# Redesigning a minibinder against ribosomal protein uL29

The target was large ribosomal subunit protein uL29 from unclassified Porticoccaceae.

Target sequence: MRPSELKNKSLDELEKVSLEEQKNHFNLKVRLSTGQLSETHLLKVARRNIARIKTIINSKSGNDNEK

Starting binder sequence: SRRREILERGRALVKFLLEVIENGKAELIKYTSKQLVEALPPALGPEFRRELKRLGEKFVSAVESGASKSELRRIARDIDSLLERAIRLA

This is the structural model for those sequences.
């Protein structure tokens, strides 16, 4: 997942990408908890992707932070 | 031990679920609820496993019925408490 591709997306598209990555991250955690995950580095990749997407969303939304 | 590690991973999963309940959209909450019963670690004994499964199914049912985030968080905390007890007894 390239940062440049994320920056070109609308906020609606970014939220959709974020949701899908959060689903993937949860799936990886499930597989880890059941001993079914062989590629454990994917957990870090998913976390990094989610953080990157959220940063770009905040950047585009004008930094309207929650209280 | 491996058993302790599996239970600790289960607790981490529940902590993630609490974040999903607090901050996540309904689609993500529903998605995670469908995975939860299968995601919970095999319990140490049949009584823990049965209670864990019952709480997981309670969570799924609560999501399907549109329960409040407060109710969902309460059930998730009950699951975490059960896992904590399992670790202490391991």
């Amino acid at each position: 997942m390239r940062p440049s591709e994320l920056k070109n997306k609308s906020l609606d598209e970014l939220e959709k990408v974020s949701l899908e990555e959060q689903k993937n991250h949860f799936n990886l955690k499930v597989r880890l908890s059941t001993g079914q995950l062989s590629e454990t580095h994917l957990l870090k990749v998913a976390r990094r992707n989610i953080a990157r997407i959220k940063t770009i969303i905040n950047s585009k939304s004008g930094n309207d932070n929650e209280k | 031990s491996r058993r302790r590690e599996i239970l600790e991973r289960g607790r981490a999963l529940v902590k993630f679920l609490l974040e999903v309940i607090e901050n996540g959209k309904a689609e993500l909450i529903k998605y995670t609820s469908k995975q939860l019963v299968e995601a919970l670690p095999p319990a140490l004994g049949p009584e823990f496993r049965r209670e864990l499964k019952r709480l997981g199914e309670k969570f799924v049912s609560a999501v399907e019925s549109g329960a409040s985030k407060s109710e969902l968080r309460r059930i998730a905390r009950d699951i975490d408490s059960l896992l904590e007890r399992a670790i202490r007894l391991a």

All structures were computer models, and every effect on binding was predicted from them rather than measured.

## 1. Candidate Y31M

In the binder's second helix, Tyr31 lay against target Lys23 and Asn27 and hydrogen-bonded to the latter. Its replacement by methionine was predicted to weaken binding, leaving the starting design as the incumbent. The candidate could not be placed reliably on the target, so its contacts were unknown. Losing the aromatic ring, the hydroxyl or both may have been responsible.

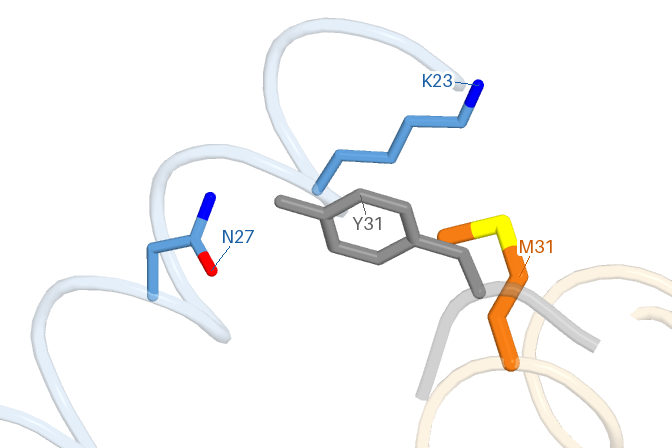
Y31M beside target Lys23 and Asn27, with the old side chain in gray, the new one in orange and target residues in blue. The close-ups each come from a single predicted structure, whose polar contacts are dashed; the description keeps to bonds found in a majority of the models.

## 2. Candidate T32A

This edit trimmed Thr32, a second-helix residue of the binder that touched target Phe26, to alanine. The candidate came out far ahead in the prediction and became the incumbent. Ala32 still met Phe26, although binder Tyr31 no longer rested against target Asn27. Alanine favors a helix more than β-branched threonine does, and it probably accommodated the target's ring without crowding it or burying a hydroxyl.

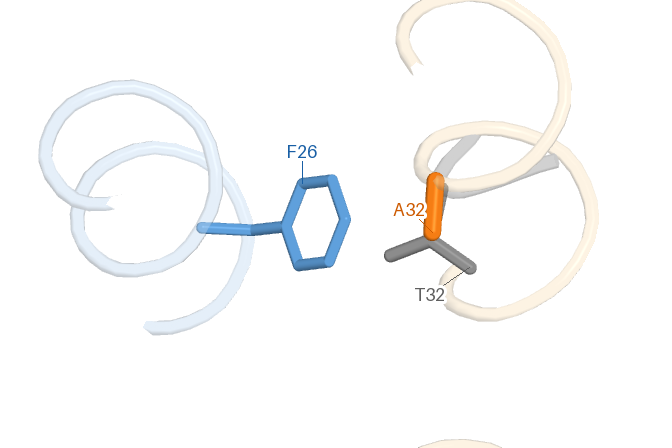
T32A beside target Phe26.

## 3. Candidate A39G+A43V

Further along the binder's second helix, Ala39 touched target Val30 and made a backbone hydrogen bond to target Ser33, while Ala43 had no lasting contact. The paired edits were predicted to stabilize the complex, and both joined T32A in the incumbent. Gly39 kept the hydrogen bond but gave up Val30, and Val43 stayed out of the interface. Removing a methyl group may have eased a close approach, although neither edit was tested alone.

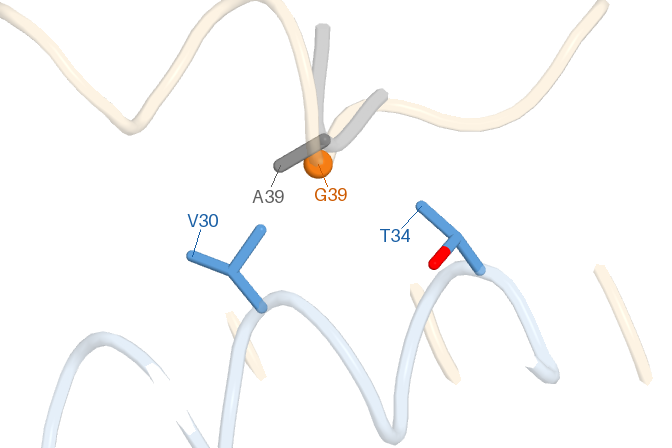
A39G with target Val30 and Thr34.

## 4. Candidate F16Q+L17V

In the binder's first helix, Phe16 lay against target His25, Phe26 and Lys29, and Leu17 also touched Phe26. Editing both left predicted binding about the same, and the incumbent stayed.

The binder shifted on the target. Gln16 met target Phe26, Lys29 and Val30 and hydrogen-bonded to Ser33, while Val17 retained Phe26. Binder Glu19 gained a salt bridge to Lys29, binder Ala12 reached Ser33, and binder Arg9 moved from Ser33 to target Thr34. Binder Leu13, however, lost Phe26 and Lys29, and the gains and losses apparently cancelled.

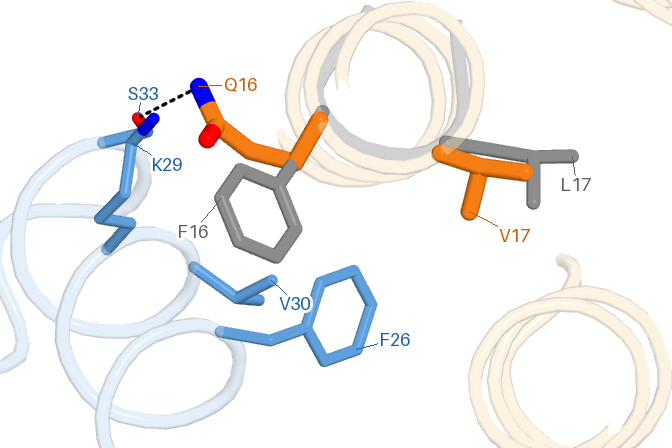
F16Q+L17V with target Phe26, Lys29, Val30 and Ser33, the old binder superimposed on the new pose.

## 5. Candidate E27V+Y31E+G39Q

These edits ran along the binder's second helix. Glu27 had touched target Leu19 and formed a salt bridge with target Lys23, Tyr31 had leaned on the same lysine, and the Gly39 backbone had bonded to target Ser33. The result was a far poorer predicted binder and was dropped. No dependable pose emerged. A lost charge pair, a lost ring and added bulk at position 39 were all plausible causes.

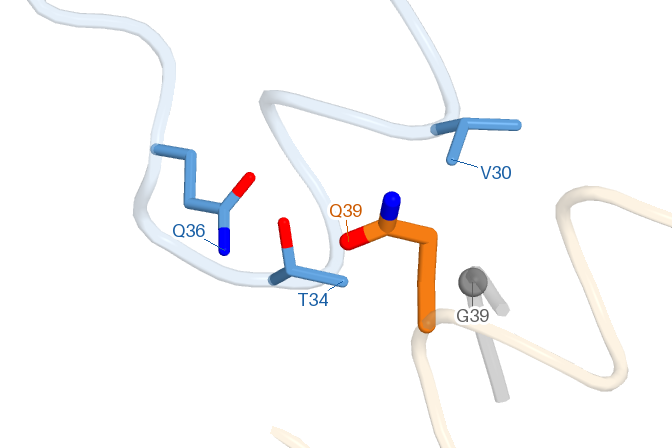
G39Q near target Val30, Thr34 and Gln36, with the candidate superimposed on the earlier design's pose.

## 6. Candidate L17D+K25N

Binder Leu17 touched target Phe26, and Lys25, in the loop after the binder's first helix, formed a salt bridge with target Glu15. With aspartate and asparagine in their places, the candidate came out behind in the prediction. Asp17 remained against Phe26, Asn25 only grazed target Leu19, and binder Leu28 gained contact with that leucine. The cost could have come from breaking the salt bridge, from setting a carboxylate against a nonpolar ring, or from both.

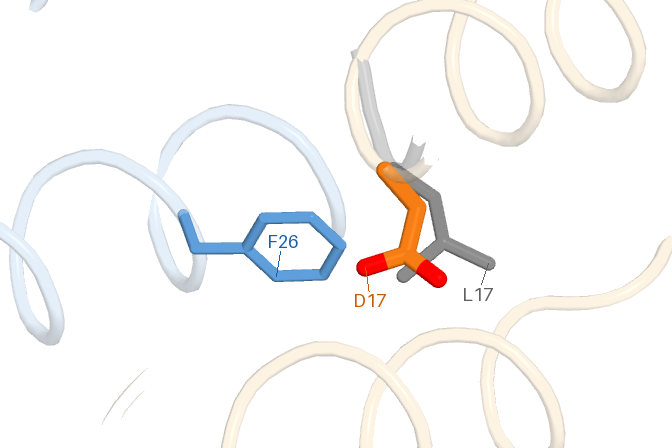
L17D beside target Phe26.

## 7. Candidate E27D+G39L

Binder Glu27, which reached target Leu19 and Lys23, was shortened to aspartate, and binder Gly39, the backbone partner of target Ser33, became leucine. Together the edits were predicted to destabilize the complex severely, and neither was kept. The bound arrangement was uncertain. A second large loss with a bulky residue at position 39 suggested limited room there, though aspartate might also have been too short to reach Lys23.

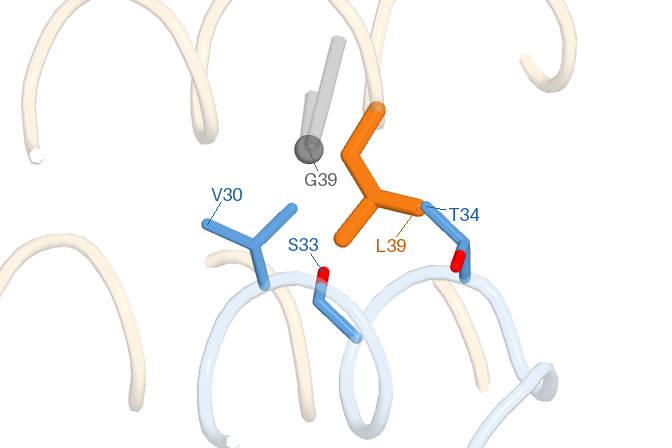
G39L near target Val30, Ser33 and Thr34, with the candidate overlaid on the earlier design's pose.

## 8. Candidate V20I

Val20, in the binder's first helix, bordered target Phe26. Enlarging it to isoleucine was predicted to weaken binding, so valine stayed. Ile20 still touched Phe26, but binder Leu17 no longer did. In these surroundings, the extra carbon seemed to displace a neighbor from the ring instead of adding useful packing.

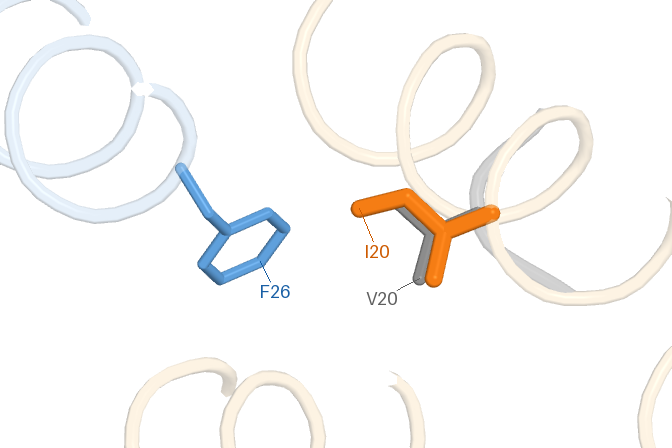
V20I beside target Phe26.

## 9. Candidate F16V+Q35Y

Binder Phe16 and Gln35 approached target Phe26 from the first and second helices, with Phe16 also touching target His25 and Lys29. Substituting valine and tyrosine gave a poorer predicted binder than the incumbent. Val16 kept the same partners, whereas Tyr35 only brushed target Phe26 and Val30. Binder Val20 lost Phe26, and binder Leu28 gained target Leu19. Looser packing around Phe26 was a likely cause, but it could not be assigned to either edit.

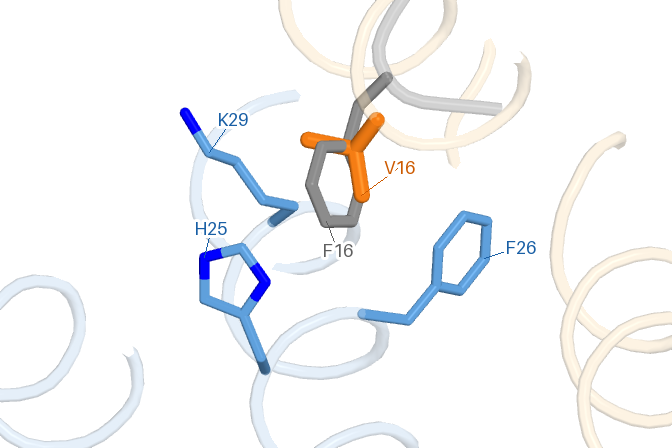
F16V with target His25, Phe26 and Lys29.

## 10. Candidate R88A

Arg88, in the binder's fourth helix, had no persistent contact with the target. Cutting it back to alanine made no appreciable difference to the prediction, and the edit was not adopted. Ala88 was likewise away from the interface, which presumably explained the tolerance.

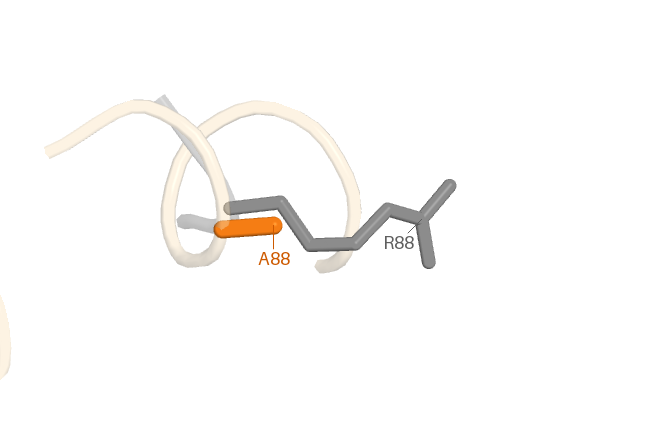
R88A, with no target residue near enough to be drawn.

## 11. Candidate Y31Q+G39M

Binder Tyr31 rested against target Lys23, and binder Gly39 bonded through its backbone to target Ser33. With glutamine and methionine at these positions, the candidate came out far behind in the prediction and was set aside. Its contacts could not be modelled with confidence. The result fitted both a preference for tyrosine at position 31 and a shortage of space at position 39, without separating them.

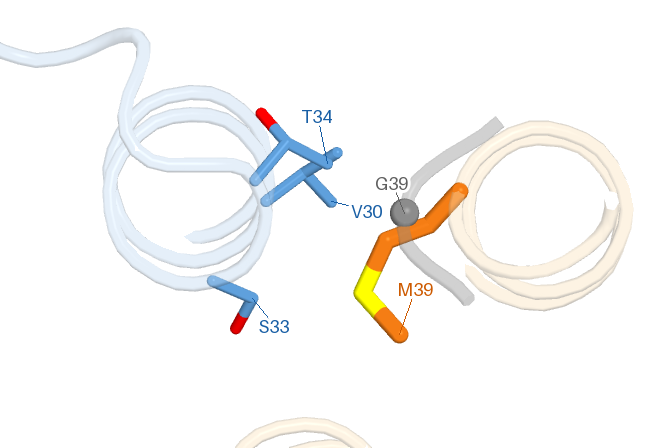
G39M with target Val30, Ser33 and Thr34.

## 12. Candidate F16D+V20I+P41A

Binder Phe16 spanned target His25, Phe26 and Lys29, binder Val20 touched Phe26, and Pro41, in the binder's second helix, had no regular target partner. The combined edits were predicted to strengthen binding, and all three entered the incumbent.

Asp16 lay against Lys29 and formed a salt bridge with it, Ile20 met Phe26, and Ala41 remained outside the interface. Binder Ile6 and Leu36 gained contact with target Thr34 and Phe26, respectively. In exchange, binder Leu17 slipped back from Phe26, binder Gly39 lost its hydrogen bond, and binder Glu27 came near the like-charged target Glu20.

The new charge pair was an attractive explanation, but replacing proline could also have relaxed the helix. Because V20I alone had been unfavorable, its cost was apparently outweighed or removed by the accompanying edits.

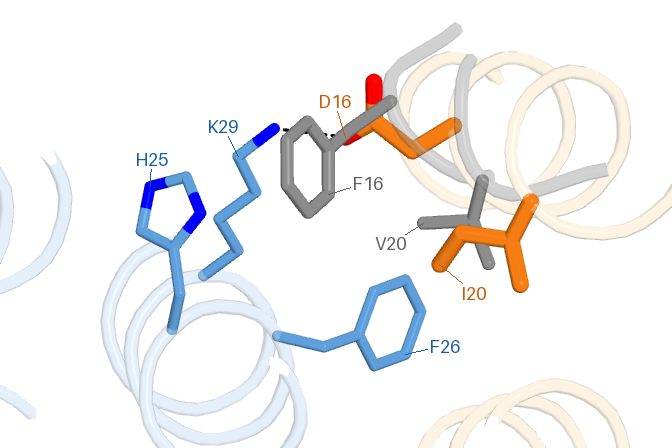
F16D+V20I with target His25, Phe26 and Lys29.

## 13. Candidate D16K+I20W

These edits reversed the charge of binder Asp16, the partner of target Lys29, and enlarged binder Ile20 beside target Phe26. They were predicted to weaken binding greatly, and the incumbent stood. Lys16 and Trp20 both touched Phe26, but the bridge to Lys29 vanished, as did that between binder Lys25 and target Glu15. Binder Leu28 gained target Leu19, and binder Glu27 moved clear of target Glu20. Repulsion from Lys29 or crowding by tryptophan may have outweighed those gains.

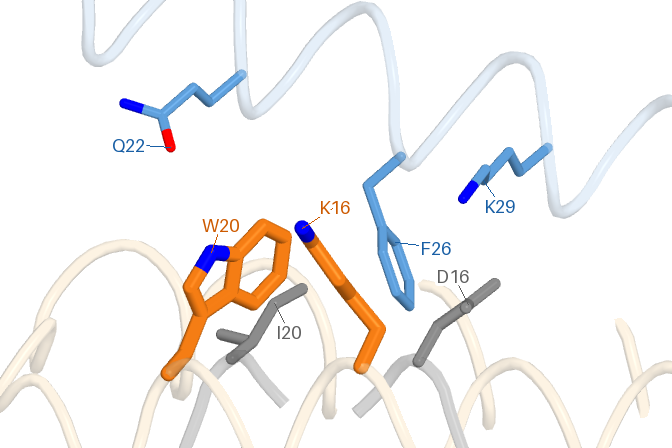
D16K+I20W with target Gln22, Phe26 and Lys29.

## 14. Candidate E27A

Binder Glu27 touched target Leu19 and paired with target Lys23, but also sat near target Glu20. Its alanine replacement came out about level in the prediction and was not carried forward. Ala27 made only glancing contact with Leu19 and Lys23. Relief from repulsion by Glu20 may have offset the lost salt bridge, since the worth of a charge pair depends on the charges around it.

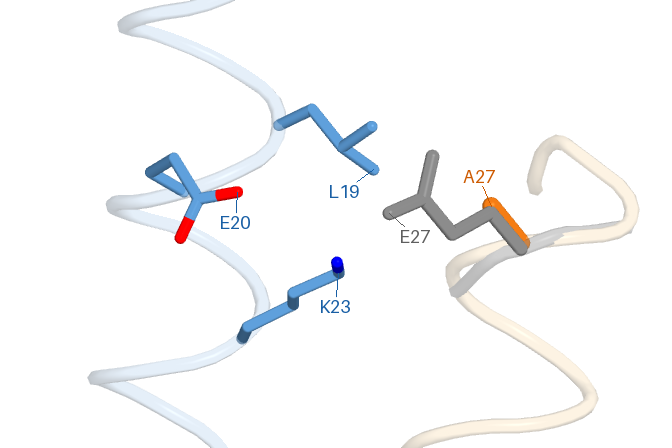
E27A with target Leu19, Glu20 and Lys23.

## 15. Candidate R9L+Y31Q+A32S

Arg9, in the binder's first helix, lay against target Ser33 and hydrogen-bonded to its backbone. Binder Tyr31 and Ala32 touched target Lys23 and Phe26, respectively. Changing all three produced a much poorer predicted binder, which was discarded. Leu9 still touched Ser33 but could not make the side-chain hydrogen bond, Gln31 met and hydrogen-bonded to Lys23, and Ser32 stayed against Phe26. With the partners unchanged, chemistry probably mattered: a lost bond to the backbone, a missing ring, or a hydroxyl returned to the vicinity of Phe26.

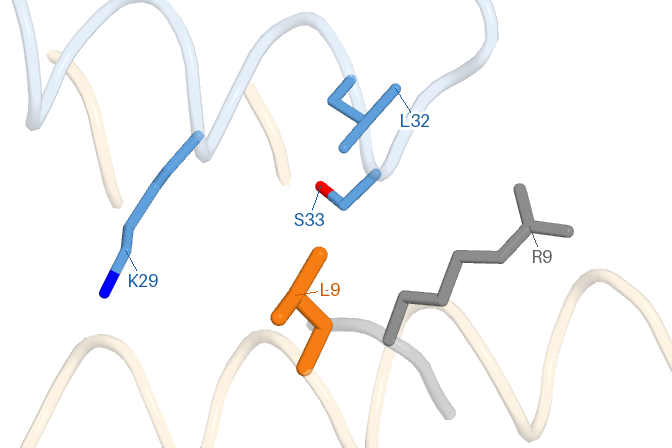
R9L with target Lys29, Leu32 and Ser33.

## 16. Candidate R9E+D16Y+E27L

Binder Arg9 bonded to the backbone of target Ser33, while binder Asp16 and Glu27 formed salt bridges with target Lys29 and Lys23. Replacing them was predicted to destabilize the complex markedly, so the incumbent remained. Glu9 merely touched Ser33, and Leu27 kept only target Leu19. Tyr16 lay against target Phe26 and Lys29 and hydrogen-bonded to target His25. These new contacts apparently could not repay the combined loss of the original polar interactions.

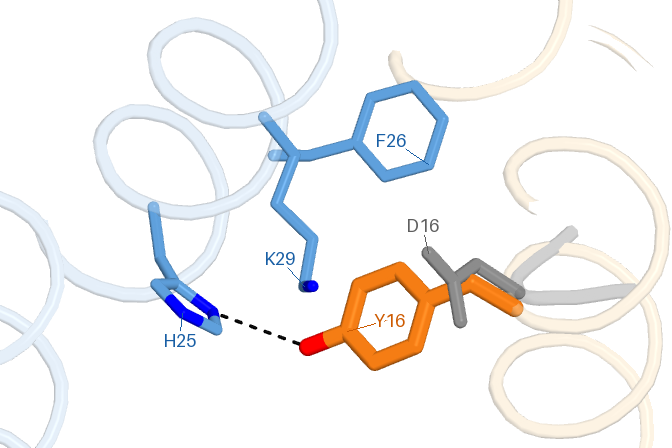
D16Y with target His25, Phe26 and Lys29.

## 17. Candidate L17Y+Q35Y

Binder Leu17 lay at the fringe of target Phe26, while binder Gln35 touched that ring and hydrogen-bonded to target Asn27. With tyrosine at both positions, the candidate came out far behind the incumbent in the prediction. No trustworthy pose was available to explain the loss. The large rings may have overfilled the space around Phe26 or disturbed the binder's own fold.

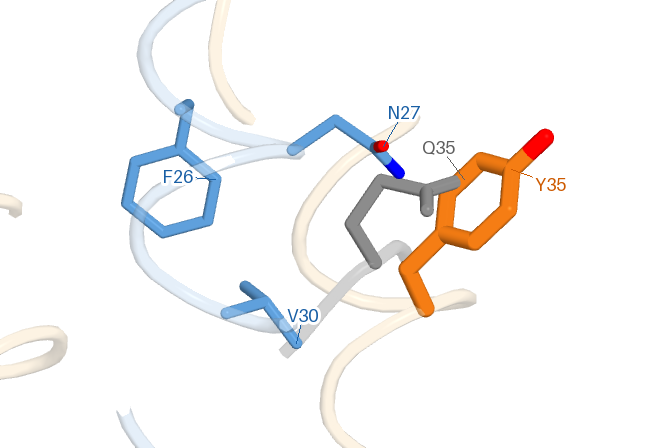
Q35Y near target Phe26, Asn27 and Val30, with the candidate overlaid on the earlier design's pose.

## What the predictions favored

The best design was candidate 12, carrying F16D+V20I+T32A+A39G+P41A+A43V. It was a far better predicted binder than the starting design, and its interface was modelled with confidence.

Final binder sequence: SRRREILERGRALVKDLLEIIENGKAELIKYASKQLVEGLAPVLGPEFRRELKRLGEKFVSAVESGASKSELRRIARDIDSLLERAIRLA

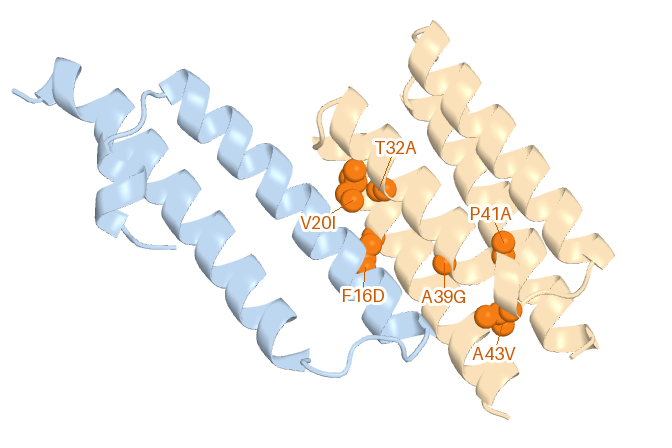
The whole final complex, with the target in pale blue, the binder in pale orange and side chains that differ from the start as orange spheres.

The predictions favored a close but uncrowded fit around target Phe26, supplied by binder Leu13, Ile20, Ala32, Gln35 and Leu36. Aliphatic side chains formed most of this lining, with glutamine at position 35 also bonding to target Asn27. Alanine at position 32 was the clearest preference and the only gain traced to a single edit. Isoleucine at position 20 came out ahead only in combination.

Around this center, the favored design paired binder Asp16 with target Lys29 and binder Lys25 with target Glu15. Binder Arg9 donated a hydrogen bond to the backbone of target Ser33, and binder Ile6 covered target Thr34. Binder Leu28 and Tyr31 lay against target Lys23, and every candidate lacking that tyrosine fell behind. Binder Glu27 and Arg88 could each give way to alanine with little predicted effect.

The predictions argued against long side chains at binder position 39, tyrosine at 35, tryptophan at 20, a positive charge at 16, aspartate or tyrosine at 17, and a hydroxyl at 32. Most of these warnings came from combined edits and were correspondingly tentative. Overall, the favored binder kept small residues where it came closest to the target, nonpolar ones around target Phe26, and complementary charges at the rim.